# Designing a nanobody against IscX

Target, the bacterial Fe-S assembly protein IscX: MSDTFHWLDINRIAEELYDAHPDIDPFSVNFVELKRMVTELQGFEEQPDHPANERILEAIQLAWNEERQD

Starting nanobody: QVQLVESGGGVVQPGRSLRLSCAASGFTFSEVGSGWYRQAPGKQRELVARIRGYSGRTNYADSVKGRFTISRDNSKNTMYLQMNSLKPEDTAVYYCAAEIRLSLFETYEYWGQGTQVTVSS

Here is the predicted structure of the unmutated complex.
């Protein structure tokens, strides 16, 4: 069974971004770069029914920042 | 319906071990952040241990580091707390909790009923 995720898997994306970039401030990353970083995550697959939008990207930034809080 | 059910509490002597279990329904532990909390009489509820959904990264309260281990078994959708070298100060009601995402910006924390752990000499 393939282990894939898409734009609405906010928690998964946040965990993967933190694991890949533990020292990056999520709020220093603009949305163009954020989209690129997410699409480059291993296991990420875009779904036609779930395209990225600004609300999704904002939710990802917030969740990613929460991963930094121990 | 989201449910969390703790078990495994009891009365033990100092220095002994207990393993708590938290069985879940209505969500999958591997998809959410979850953890164990405890509340001793007259005290505020405090975090004991936390495990992240996919990564499995864990965090522990300083008072339990090296003695307690949080883990989960995804095939049983069950989270565990292995408590070694128990001390009287570990006496508390232990709760499991999970933070479930309801929408892009809304999450809700669900709690189990609690299980009593008593460490007495």

The site is largely helical. The binder's CDR2 loop faces an acidic patch formed by target Glu15, Asp19 and Glu67, with Asp70 nearby. Its CDR3 loop covers a more hydrophobic patch around target Ile10, Ile56, Ala59 and Leu62. Numbering runs sequentially along each chain, without an antibody scheme.

All structures and effects on binding here are computed predictions, not measurements. Each design is made from the reference, the best design so far, and compared with it. Its changes carry forward only if it becomes the new reference.

## CDR2 and CDR3 around target Asn11 and Glu15

Q: Binder Tyr54 lies against target Arg12 and Glu15, while binder Arg101 touches target Ile10 and hydrogen-bonds to Asn11. What does Y54E/R101Y do?

A: Computed binding goes down, and the binder cannot be placed reliably. Glutamate may be repelled by target Glu15, but either change could be responsible.

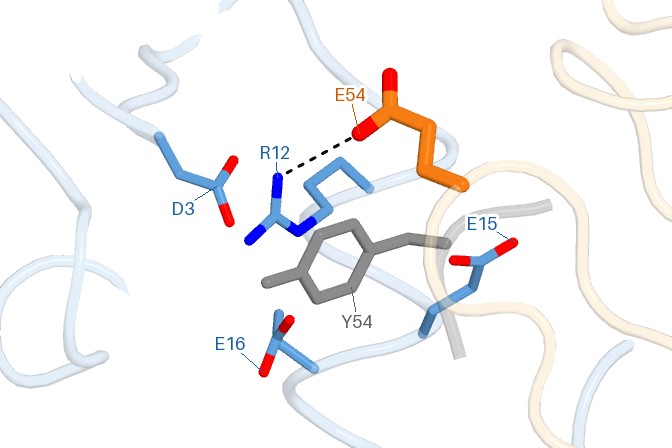
Y54E near target Arg12 and Glu15, with the old side chain gray, the new one orange and target residues blue. Dashes in these pictures mark polar contacts in a single prediction; the discussion ignores those that don't recur across predictions.

Q: Y54F/R101L replaces the same residues, which face target Ile10, Asn11, Arg12 and Glu15. How does this pair fare?

A: It is predicted to impair binding, with no dependable pose. Leucine cannot make arginine's side-chain hydrogen bond, which may matter.

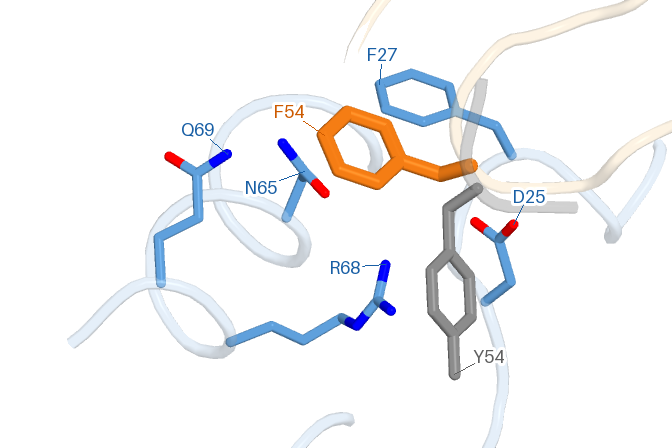
Y54F with target Asp25, Phe27 and Arg68, the old binder overlaid on the new pose.

Q: Binder Phe105 rests on target Arg55, Glu58, Ala59 and Leu62, and binder Arg101 bonds to target Asn11. What follows from R101S/F105Y?

A: Predicted binding falls, and the placement is uncertain. Serine may be too short to reach target Asn11, or tyrosine's hydroxyl may be costly to bury.

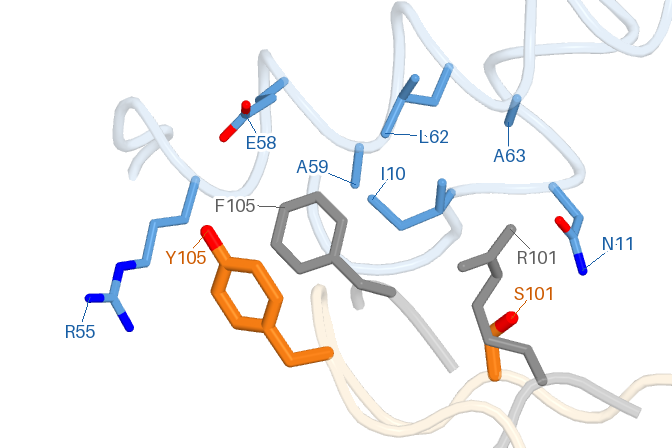
R101S/F105Y with target Ile10, Asn11, Ala59 and Leu62.

Q: Binder Gly53 and Tyr54 make backbone hydrogen bonds to target Glu15, and the tyrosine also touches target Arg12. What about G53P/Y54F?

A: Computed binding goes up, and this design becomes the reference. Pro53, lacking a backbone NH, trades its hydrogen bond for packing against target Glu15. Phe54 keeps the tyrosine's contacts and adds target Asn11. Proline may also stiffen the loop, though neither change can be credited alone.

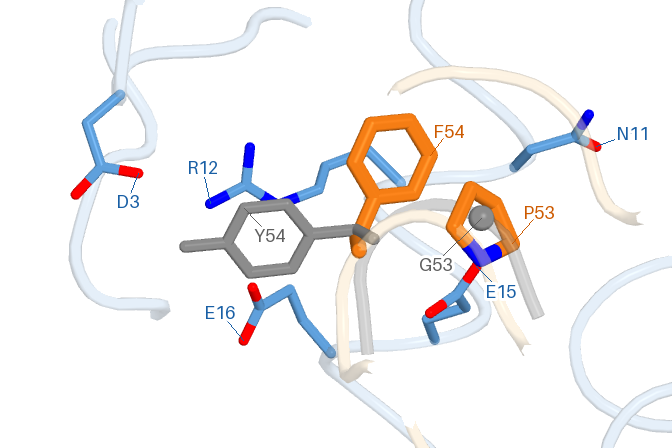
G53P/Y54F with target Asn11, Arg12 and Glu15.

Q: Binder Ser30, in CDR1, has no stable contact, while Leu104 nestles among target Ile10, Arg55, Ile56 and Ala59. What does S30R/L104V do?

A: The pair is predicted to impair binding. Arg30 reaches target Met1, but Val104 retains only target Ile56. The shorter side chain probably leaves the hydrophobic patch underfilled.

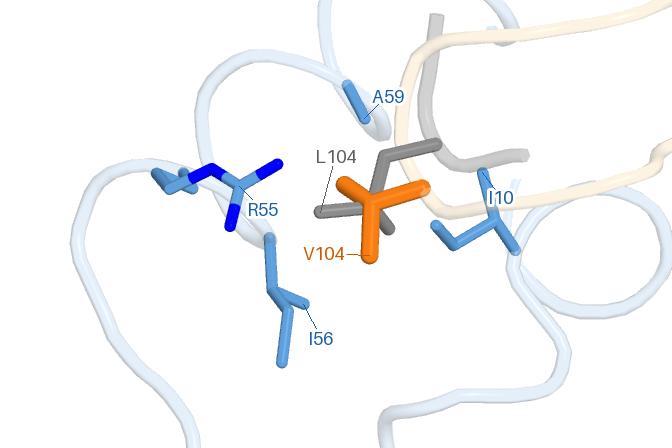
L104V with target Ile10, Arg55, Ile56 and Ala59.

Q: Target Glu15 touches binder Pro53 and hydrogen-bonds to both the backbone and side chain of binder Ser55. How does P53L/S55G fare?

A: Computed binding drops sharply, leaving no trustworthy pose. Glycine removes the hydroxyl, and both changes may loosen the loop around target Glu15.

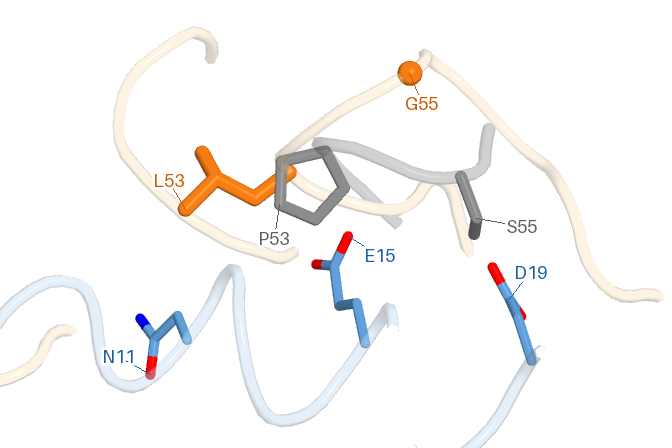
P53L/S55G with target Asn11, Glu15 and Asp19.

## The acidic patch and its surroundings

Q: Binder Arg52 forms a salt bridge with target Glu67, while Ser103 in CDR3 has no lasting contact. What comes of R52K/S103G?

A: This design is predicted to improve binding and becomes the reference. Lys52 keeps the bridge and also lies against target Glu15, while Gly103 gains no contact. The slimmer lysine may fit better, or glycine may ease the bend of CDR3.

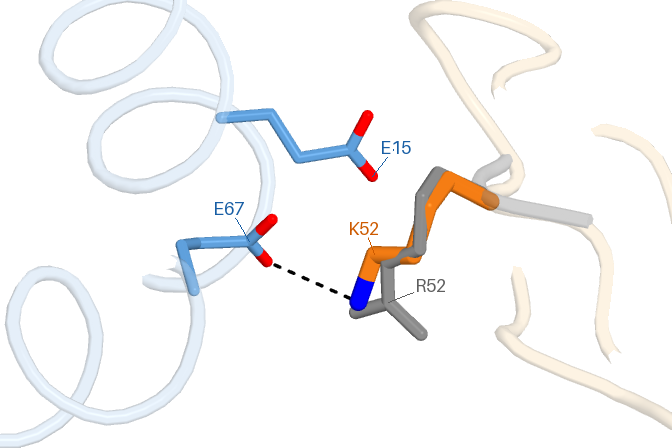
R52K with target Glu15 and Glu67.

Q: Binder Phe54 covers target Asn11, Arg12 and Glu15, and binder Asn59 just grazes target Asp70. What does F54K/N59R do?

A: Predicted binding falls steeply, and no reliable pose emerges. Extra positive charge does not automatically suit an acidic target: Lys54 gives up the ring and may be repelled by target Arg12.

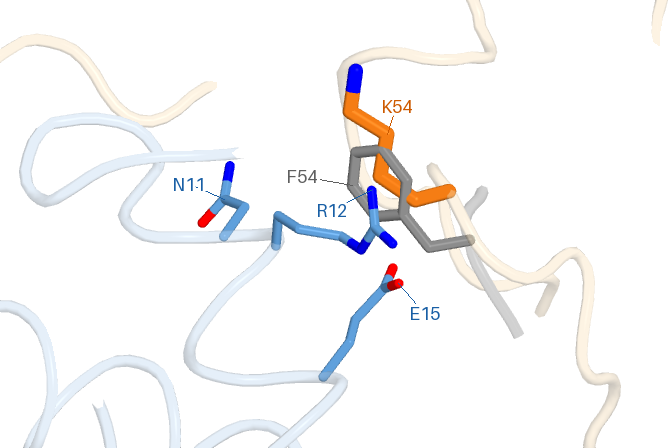
F54K with target Asn11, Arg12 and Glu15.

Q: Binder Arg57 leans on target Tyr18 and bridges to Asp19 and Glu67, while binder Arg101 meets target Ile10 and Asn11. What about R57L/R101K?

A: Computed binding goes far down, with the pose unresolved. Leucine cannot form salt bridges, a likely cost, and lysine may be an imperfect substitute at 101.

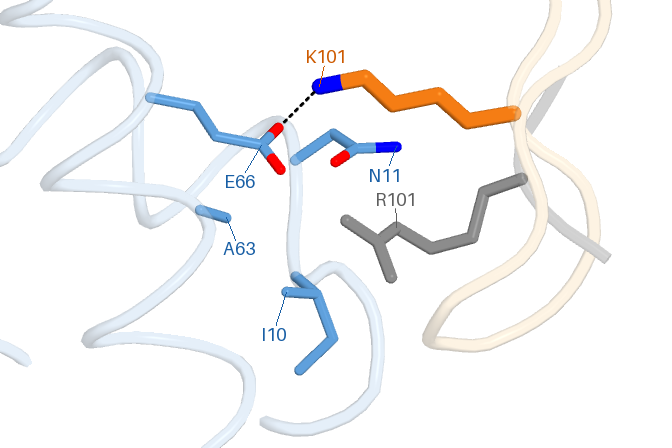
R101K with target Ile10, Asn11, Ala63 and Glu66.

Q: Binder Asn59 only brushes target Asp70, and Glu99 in CDR3 makes no consistent contact. How does N59K/E99N fare?

A: Computed binding rises, making this the reference. The contacts do not explain why, since Lys59 still only brushes target Asp70 and Asn99 gains none. Both changes make the binder more positive, which may strengthen long-range attraction to the acidic surface.

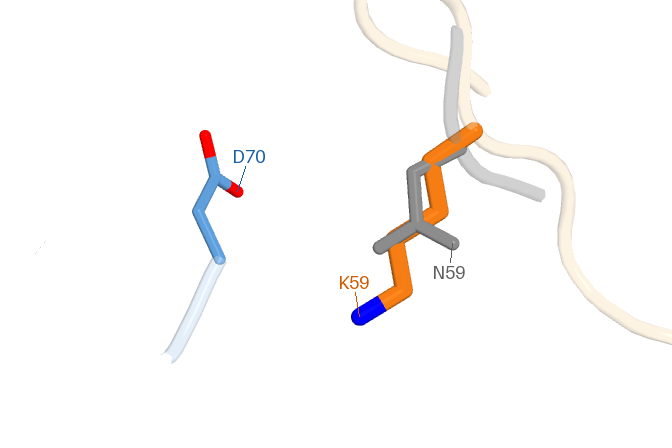
N59K with target Asp70.

Q: Binder Arg50 forms a salt bridge with target Asp70, and binder Phe54 sits on target Asn11, Arg12 and Glu15. What follows from R50V/F54E?

A: It is predicted to impair binding severely, and the placement is unreliable. The changes remove a positive charge and a ring and add an acid near target Glu15, any of which could hurt.

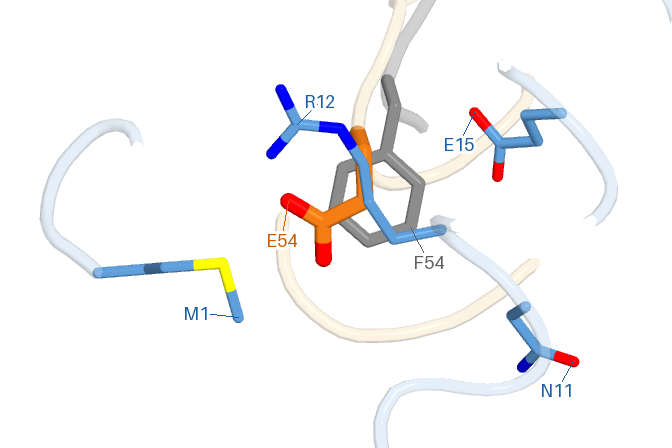
F54E with target Met1, Asn11, Arg12 and Glu15.

Q: Binder Lys52 now touches target Glu15 and bridges to Glu67 and Asp70, while binder Gly103 has no regular partner. What does the reversal K52R/G103S do?

A: Computed binding goes down. Arg52 keeps only the bridge to target Glu67, and Ser103 adds no contact. This suggests lysine fits better, although the two positions again change together.

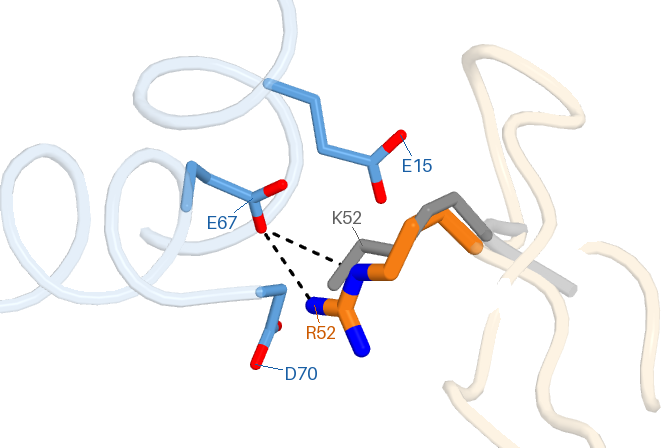
K52R with target Glu15, Glu67 and Asp70.

Q: Binder Lys52 pairs with target Glu67 and Asp70, and binder Lys59 skims the latter. What about K52Y/K59H?

A: A large loss of binding is predicted, with no credible pose. Tyrosine is neutral and histidine mostly so, which probably weakens attraction to the acidic patch.

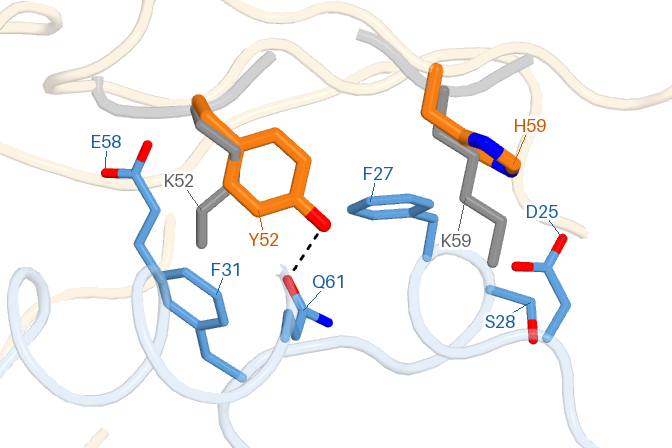
K52Y/K59H with target Asp25, Phe27 and Phe31, the old binder overlaid on the new pose.

Q: R50N/F54E replaces the binder's arginine facing target Asp70 and its ring over target Asn11, Arg12 and Glu15. What happens?

A: Computed binding plunges, and the pose is uncertain. Like valine, asparagine cannot form a salt bridge, but both designs share F54E, so the role of position 50 stays unclear.

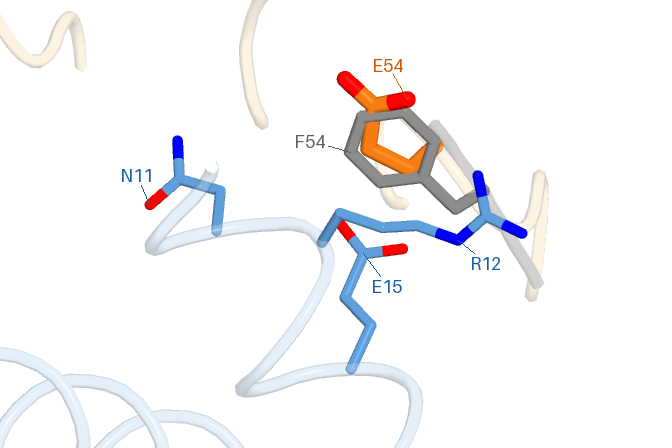
F54E with target Asn11, Arg12 and Glu15.

Q: Binder Arg50 pairs with target Asp70, and binder Pro53 presses against target Glu15. How does R50F/P53Y fare?

A: The pair is predicted to impair binding greatly. Phe50 touches target Asp70 without a salt bridge, and Tyr53 scarcely reaches target Glu15. Bulk apparently cannot replace the charge at 50, the loop shape at 53, or both.

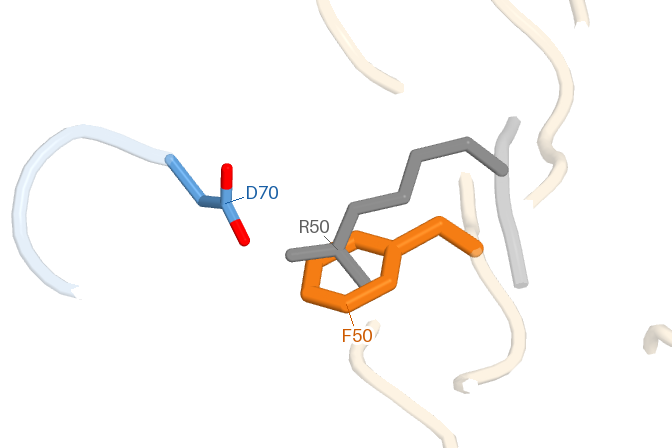
R50F with target Asp70.

## Across the acidic and hydrophobic patches

Q: Binder Lys52 engages target Glu15, Glu67 and Asp70, while binder Arg101 lies along target Ile10 and Asn11. What does K52R/R101Q do?

A: Computed binding goes down sharply. Arg52 keeps the salt bridges but leaves target Glu15. Gln101 still hydrogen-bonds to target Asn11 but loses its packing, and binder Phe105 loses target Arg55. A hydrogen bond alone may not be enough at 101.

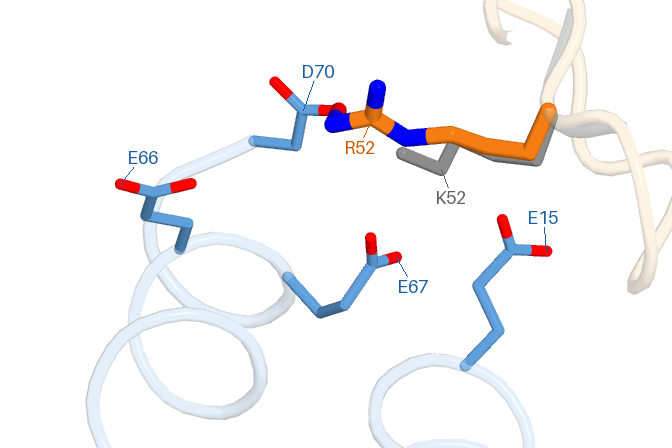
K52R with target Glu15, Glu67 and Asp70.

Q: Binder Lys59 lightly touches target Asp70, and binder Phe105 spans target Arg55, Glu58, Ala59 and Leu62. What comes of K59N/F105L?

A: Predicted binding falls far below that of the reference. Asn59 gains a hydrogen bond to the backbone of target Asp70, but Leu105 reaches only target Ala59. Lost packing and charge probably outweigh the new bond.

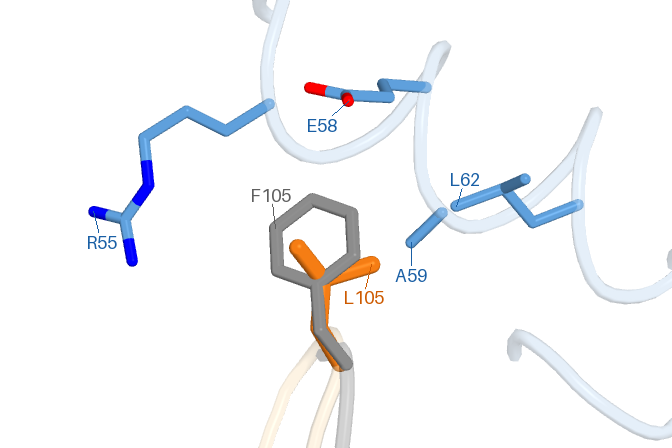
F105L with target Arg55, Glu58, Ala59 and Leu62.

## The whole interface

The best design overall carries R52K/G53P/Y54F/N59K/E99N/S103G. Its predicted binding is far better than that of the starting nanobody, and its interface is modelled with moderate confidence.

Final nanobody: QVQLVESGGGVVQPGRSLRLSCAASGFTFSEVGSGWYRQAPGKQRELVARIKPFSGRTKYADSVKGRFTISRDNSKNTMYLQMNSLKPEDTAVYYCAANIRLGLFETYEYWGQGTQVTVSS

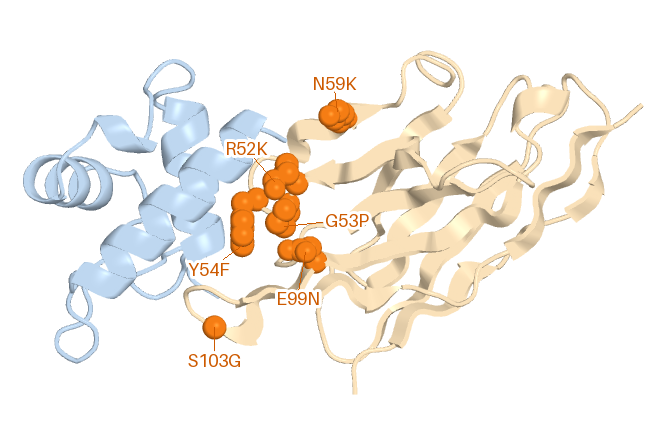
The final complex, with the target pale blue, the binder pale orange and side chains that differ from the start as orange spheres.

Because the changes come in pairs, preferences at single positions are inferences. At the acidic patch, the predictions favor well-placed positive side chains: binder Arg50 for target Asp70, binder Lys52 for target Glu67 and Asp70, and binder Arg57 for target Asp19 and Glu67. Around target Glu15, they favor a binder loop with rigid Pro53, aromatic Phe54 and hydrogen-bonding Ser55.

In CDR3, they favor long Arg101 against target Ile10 and Asn11, with binder Leu104 and Phe105 filling the hydrophobic patch. Binder Lys59, Asn99 and Gly103 accompany predicted gains despite little or no contact, perhaps through charge or loop shape.

The predictions disfavor designs that strip positive charge from CDR2, put either charge at binder position 54, replace Pro53 with a bulky residue, substitute Arg101, or shrink the hydrophobic side chains at 104 and 105.